# Designing a minibinder against a Niabella LuxR-family regulatory protein

Target sequence: MQTQSQWKVERLSEECILRVTMDISVDDIAALLVNDKSKIDLAKEMIRVRQPLFDALSVREKEILRLVIQPLSNKQVAGALNIALDTVKTHRKNLMRKLSCRSLKELMEYRVFYDG

Starting binder: SMPMFQKLAHVLYNILRMKRLAVEANAKIRSGAVSLDDGHDYLSRELARLRRIVEQFKRDAAEFNRLYASGEPTEADL

This is the structural model for those sequences.
Amino acid sequence: MQTQSQWKVERLSEECILRVTMDISVDDIAALLVNDKSKIDLAKEMIRVRQPLFDALSVREKEILRLVIQPLSNKQVAGALNIALDTVKTHRKNLMRKLSCRSLKELMEYRVFYDG
Amino acid sequence: SMPMFQKLAHVLYNILRMKRLAVEANAKIRSGAVSLDDGHDYLSRELARLRRIVEQFKRDAAEFNRLYASGEPTEADL
């Protein structure tokens, strides 16, 4: 029997702390690919490897990356941030290096770490 | 627009992020940097966001599985 999902934040009044409760079924998450648990492990490994690289980016670098992976062209990014086109090209090159990416396709994998 | 594998990774990342946010918020409440009420409001908004991400993934996965079960080839199978 499926219980009703509980998604709440509770005050534990005497300890002045917050408890977060969420009911997430593994089957709901795994149902995508013929219930292949190895895909979950692959996703965990991808996060483990890439998240530190993403977290090391400055706030400004994350702003630029967010636009680049929409994707927007260099001109569109320059316009959105009111900066020079050459500055965008430099940031993009630095992002590729810092994130160990060789292509826009690889860079777009970092969409995982944004609100979206 | 994201491949389904990336959508899965996004859900898992956000579950892990929610755990981290809860730990961090409670540390700030204990230190006095954040009030209990402000922490509650913050975590409630973030939890609602995670719920929306999970529900969207369930819809995307259901649609993907329906297309796959129909036998139509898709380039997104990986």

None of these binders was made or assayed, so all structures and binding effects are computed predictions.

## Contacts along both helices

The first variant made the substitution L8->F in binder helix 1, where leucine lay against the target's I29, K39, I40 and A43. Predicted binding was unchanged, and leucine stayed. The ring kept I40 and A43 but exchanged I29 and K39 for L33, apparently an even trade.

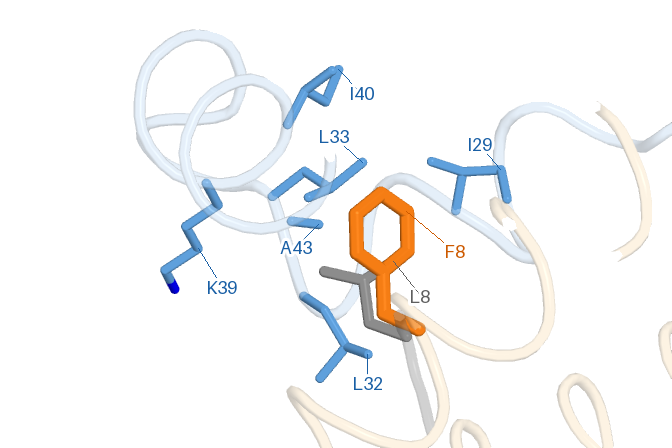
L8->F near target I29, L33, K39, I40 and A43, with the old side chain gray, the new one orange and target residues blue. These views use one predicted model apiece and draw its polar contacts as dashes; only those that persist from model to model count as bonds in the text.

In helix 2, H40->A removed a histidine that hydrogen-bonded to the backbone of target V9 and touched V9, R11 and L18. The variant scored level with the start and was not kept. Alanine still reached R11 and L18, and new contacts, including a salt bridge from binder D41 to R11, may have offset the lost bond.

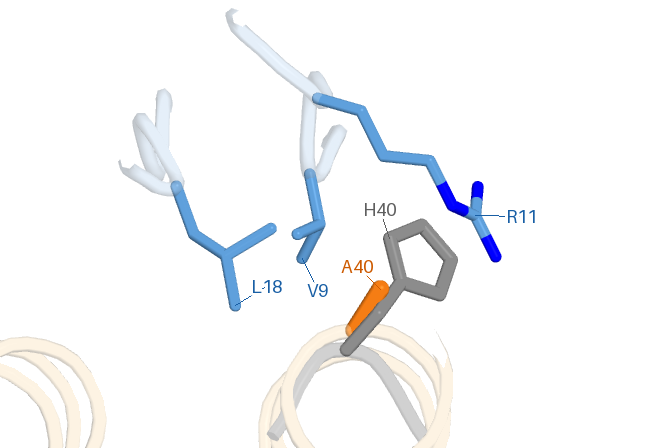
H40->A beside target V9, R11 and L18.

L16->K and I29->L came together in helix 1, where L16 grazed target I47 and I29 rested on target L18. The modelled interface was no better or worse, so neither was retained. Lysine hydrogen-bonded to target Q51, while leucine simply preserved the L18 contact.

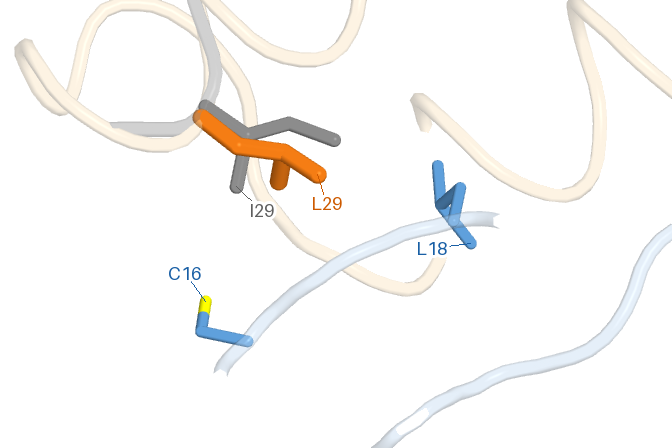
I29->L beside target C16 and L18.

H10->R and H40->F replaced histidines that hydrogen-bonded to the target backbone at V112 and V9, respectively. This pair also left the ranking unchanged and was dropped. Both bonds disappeared, but arginine touched V112 and phenylalanine covered V9, R11 and L18, so packing may have stood in for them.

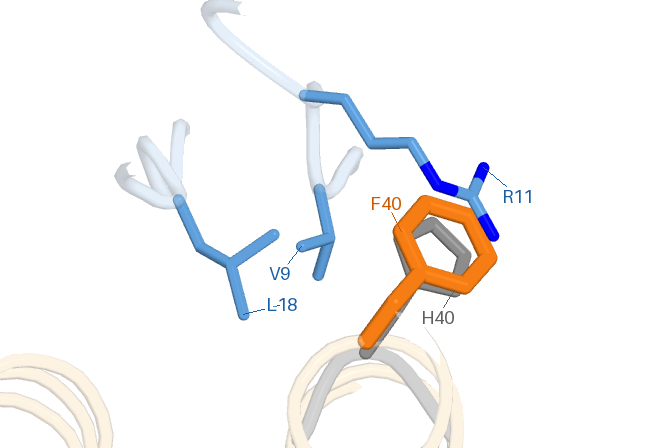
H40->F beside target V9, R11 and L18.

L43->V shortened a helix 2 residue lying on target V9 and L18. Predicted binding held steady, and L43 remained. Valine reached both partners, suggesting that a smaller hydrophobic group sufficed.

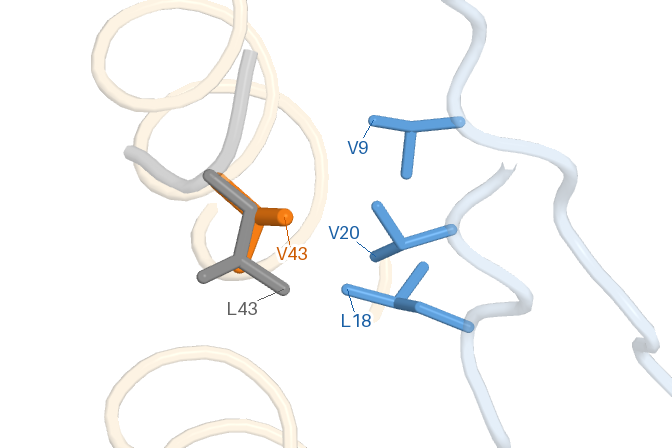
L43->V with target V9, L18 and V20.

## The target's helical face and W7

Y13->L replaced a helix 1 tyrosine that touched target I47, Q51 and F113. The variant ranked lower and was discarded. Leucine met I47, V112 and F113 but missed Q51, and binder H10 lost its hydrogen bond. The longer aromatic side chain probably spanned this site better.

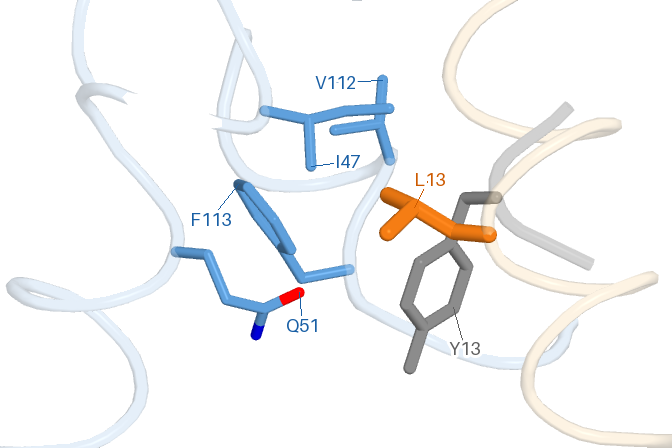
Y13->L among target I47, Q51, V112 and F113.

F5->E in helix 1 was paired with D37->Q in helix 2. F5 had rested on target L42 and A43, and D37 had formed a salt bridge with target R11. The modelled interface deteriorated, so both were rejected. Glutamate paired with target K39 but gave up the hydrophobic packing, and glutamine found no stable partner. Either loss could have been responsible.

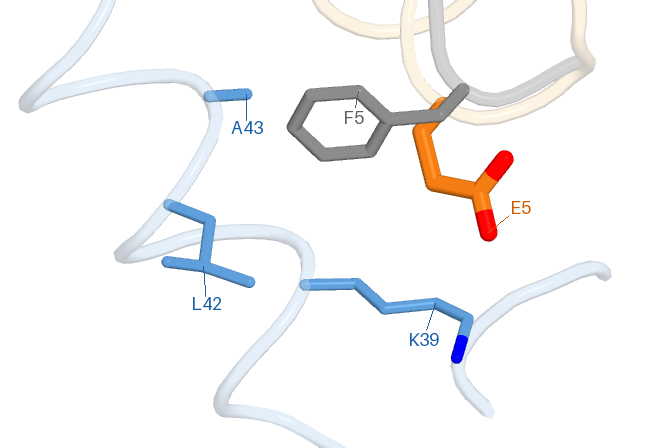
F5->E near target K39, L42 and A43.

L50->A trimmed a helix 2 leucine that contacted target W7 and M22. Predicted binding improved, making this the best design so far. Alanine only brushed W7, while the contact with target V20 passed from binder M18 to A22. Removing bulk may have let the helices settle differently, though the contacts alone did not explain the gain.

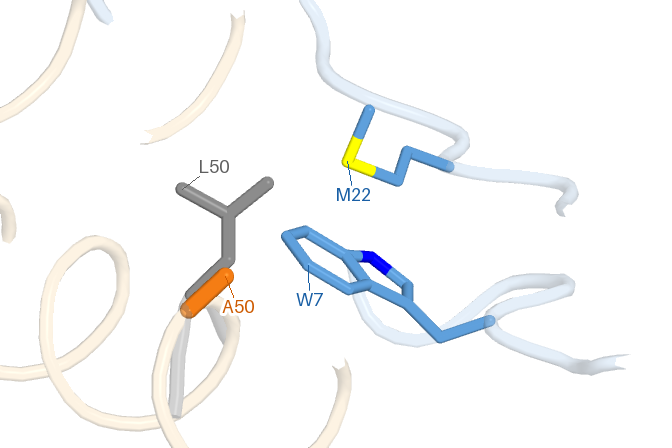
L50->A beside target W7 and M22.

On that background, F5->E was combined with R51->T. F5 touched target K39, L42 and A43, and R51 in helix 2 lay against target W7. The variant scored far below the best design so far and was dropped. No reliable binding arrangement emerged, so its contacts could not be read. Placing a charge on a hydrophobic patch was a plausible cause, but R51->T may have contributed.

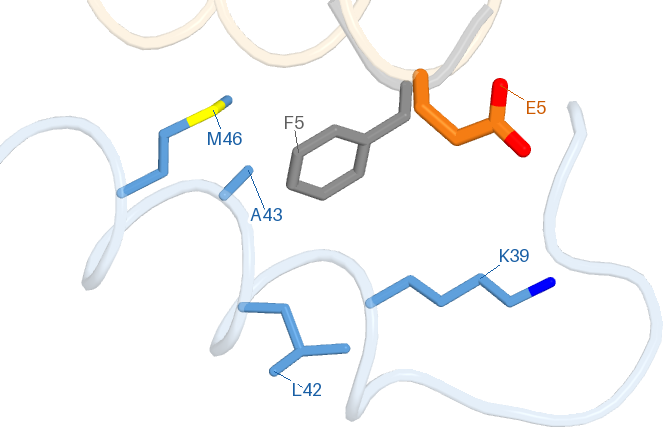
F5->E with target K39, L42, A43 and M46.

A9->V enlarged a helix 1 alanine that touched only target V112. Predicted binding did not change, and alanine stayed. Valine additionally reached target A43, M46 and I47, so there was evidently room for it, but the extra packing brought no clear benefit.

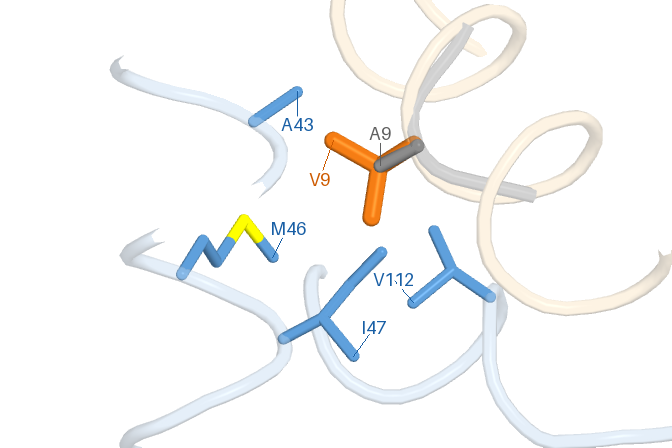
A9->V among target A43, M46, I47 and V112.

Y13->H and M18->S changed helix 1 residues that contacted target I47, Q51 and F113, and target M22, respectively. The pair was predicted to weaken binding greatly and was discarded. Histidine hydrogen-bonded to Q51 and touched F113 but lost I47, while serine still met M22. Both side chains were smaller and more polar, so reduced hydrophobic burial at either site may have been the cost.

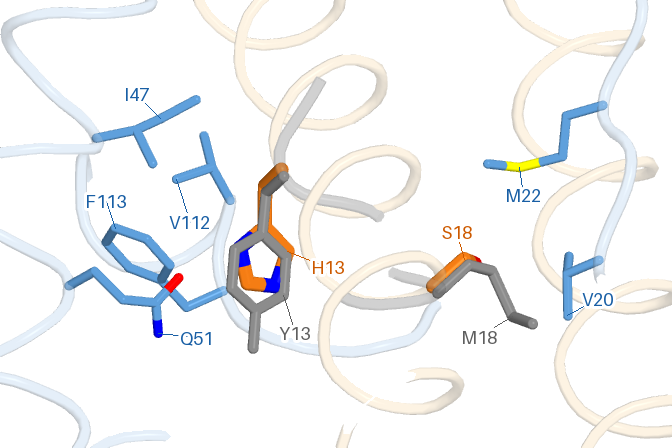
Y13->H and M18->S with target V20, M22, I47, Q51 and F113.

Y13->F removed the hydroxyl from the same tyrosine, while L43->I altered a leucine then touching target V9, L18 and V20. Predicted binding was reduced, and neither was kept. Phenylalanine held only F113, and isoleucine lost V20. Since valine had earlier been tolerated at 43, the tyrosine change was the likelier cause, although it was not isolated.

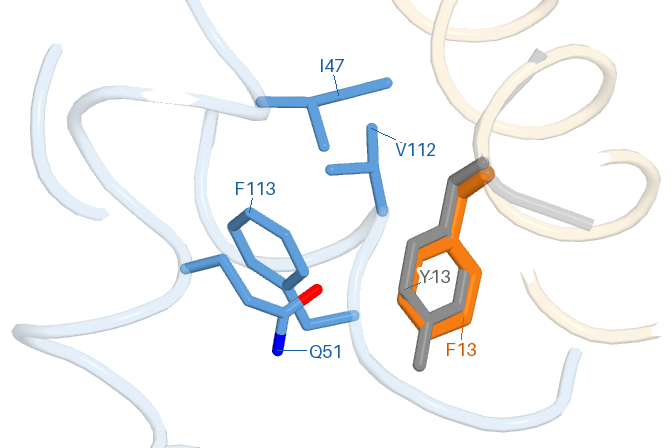
Y13->F near target I47, Q51, V112 and F113.

Q6->L was combined with A9->V on adjacent turns of helix 1, where the old residues touched target E109 and V112, respectively. The variant ranked higher and became the best design so far. Leucine contacted target M46, E109 and V112, and valine again reached A43, M46, I47 and V112. Because A9->V alone had been neutral, the gain probably came from leucine covering this largely hydrophobic patch, alone or together with valine.

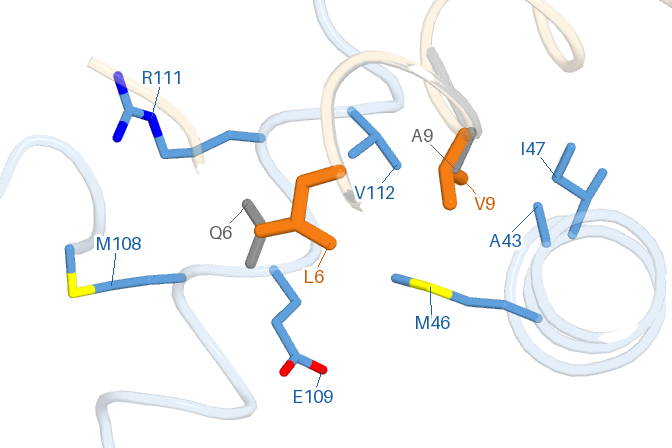
Q6->L and A9->V with target A43, M46, I47, E109 and V112.

## Around target I47, L18 and M22

L16->R put a charged side chain in place of a helix 1 leucine touching target I47. It scored alongside the best design so far and was not adopted. Arginine kept the contact, plausibly through the nonpolar part of its chain. Elsewhere, binder R49 gained a hydrogen bond to the backbone of target D115.

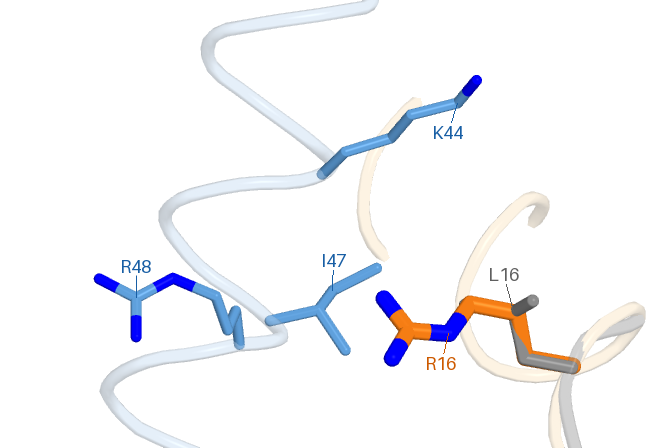
L16->R beside target K44, I47 and R48.

I29->V shortened the binder residue resting on target L18. Predicted binding was unchanged, and isoleucine remained. Valine only skimmed target C16 and L18, suggesting that close packing here mattered little.

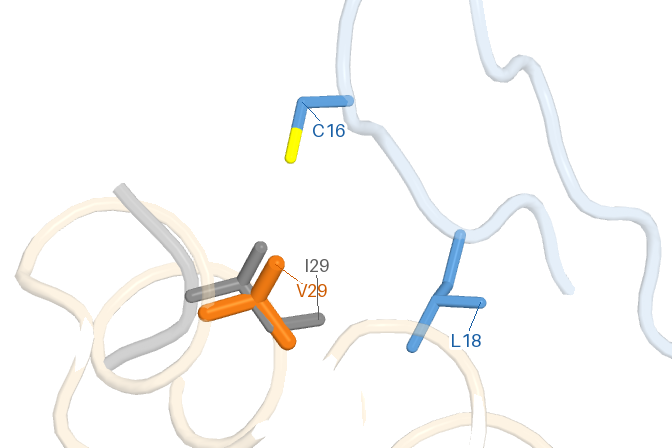
I29->V beside target C16 and L18.

Two helix 2 substitutions followed, L36->I and K58->E. L36 touched target R11 and L18, while K58 was then only marginally in contact with target D28 and L32. The ranking stayed about the same, so both were left out. Isoleucine added target C16, and glutamate hydrogen-bonded to the backbone of target S25. Finding that new partner may explain why the charge reversal was tolerated.

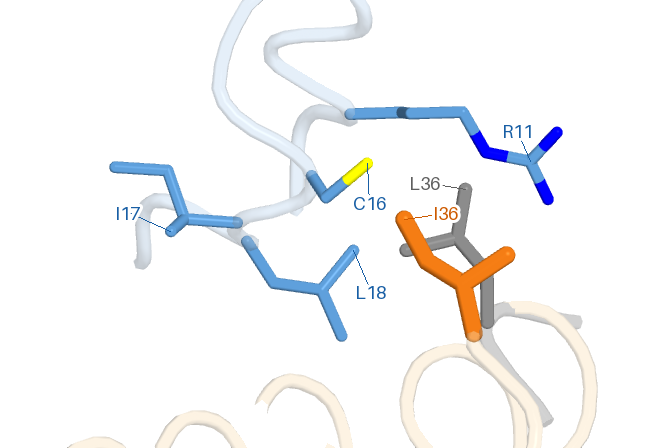
L36->I with target R11, C16, I17 and L18.

## Helix 1 and the binder's tail

L16->R, at the I47 contact, was paired with P73->V in the binder's C-terminal loop, where proline had no lasting target contact. The modelled interface improved, and both were carried forward. Arginine stayed on I47 and valine made no stable contact, but nearby binder E75 now touched target V34. As L16->R alone had been neutral, replacing the rigid proline may have helped the tail reach the target, perhaps in concert with the arginine.

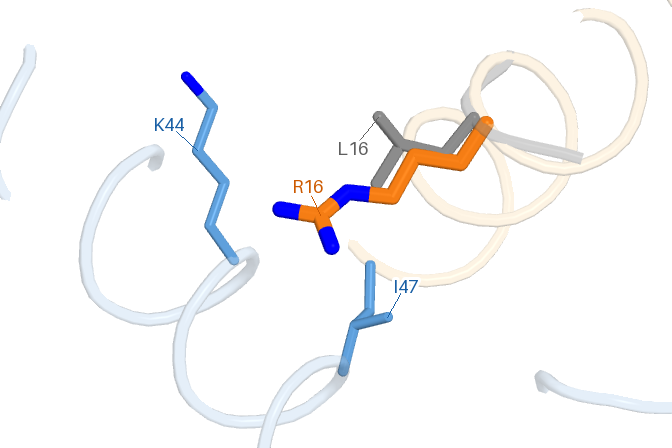
L16->R beside target K44 and I47.

M18->Q put a polar residue of similar length where helix 1 met target M22. Predicted binding was unaffected, and methionine was kept. Glutamine preserved the contact, and binder A61, F64 and N65 gained contacts around target A31 and L32. The position apparently did not require a hydrophobic residue.

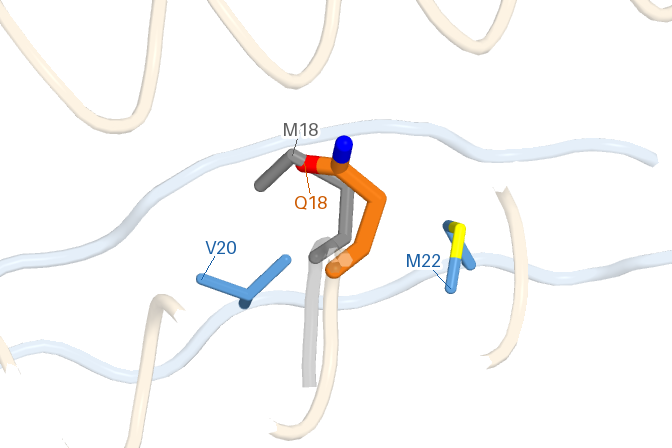
M18->Q beside target V20 and M22.

## What the predictions favor for this target

The best design overall carried Q6->L, A9->V, L16->R, L50->A and P73->V. It ranked far above the start, with a confidently modelled interface.

Final binder: SMPMFLKLVHVLYNIRRMKRLAVEANAKIRSGAVSLDDGHDYLSRELARARRIVEQFKRDAAEFNRLYASGEVTEADL

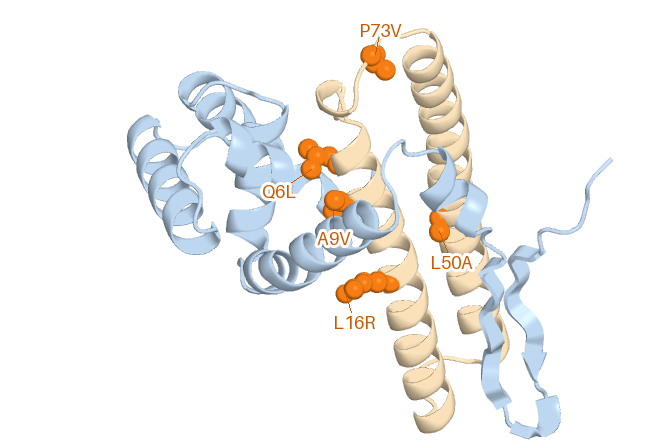
The final complex, with the target pale blue, the binder pale orange and side chains that differ from the start as orange spheres.

On the target's helical face, the predictions favor hydrophobic coverage from helix 1: binder F5 on L42 and A43, and binder L6 and V9 around M46 and V112. They also favor tyrosine at binder position 13, the only residue tried there that touched target I47, Q51 and F113 together. Every variant replacing Y13 or putting glutamate at 5 ranked lower, so both moves are best avoided, although only Y13->L was tried alone.

Against target W7 and M22, the predictions favor a small alanine over leucine at binder position 50. Binder R51 on W7 and the salt bridge from binder D37 to target R11 are prudent to keep, though each was changed only alongside F5->E. Valine at binder position 73 was favored in combination with R16, possibly by letting the tail reach target V34.

Binder positions 8, 16, 18, 29, 40 and 43 each tolerated a single substitution, including a charged residue at 16 and a polar one at 18. Extra contacts or a new hydrogen bond did not reliably improve predicted binding.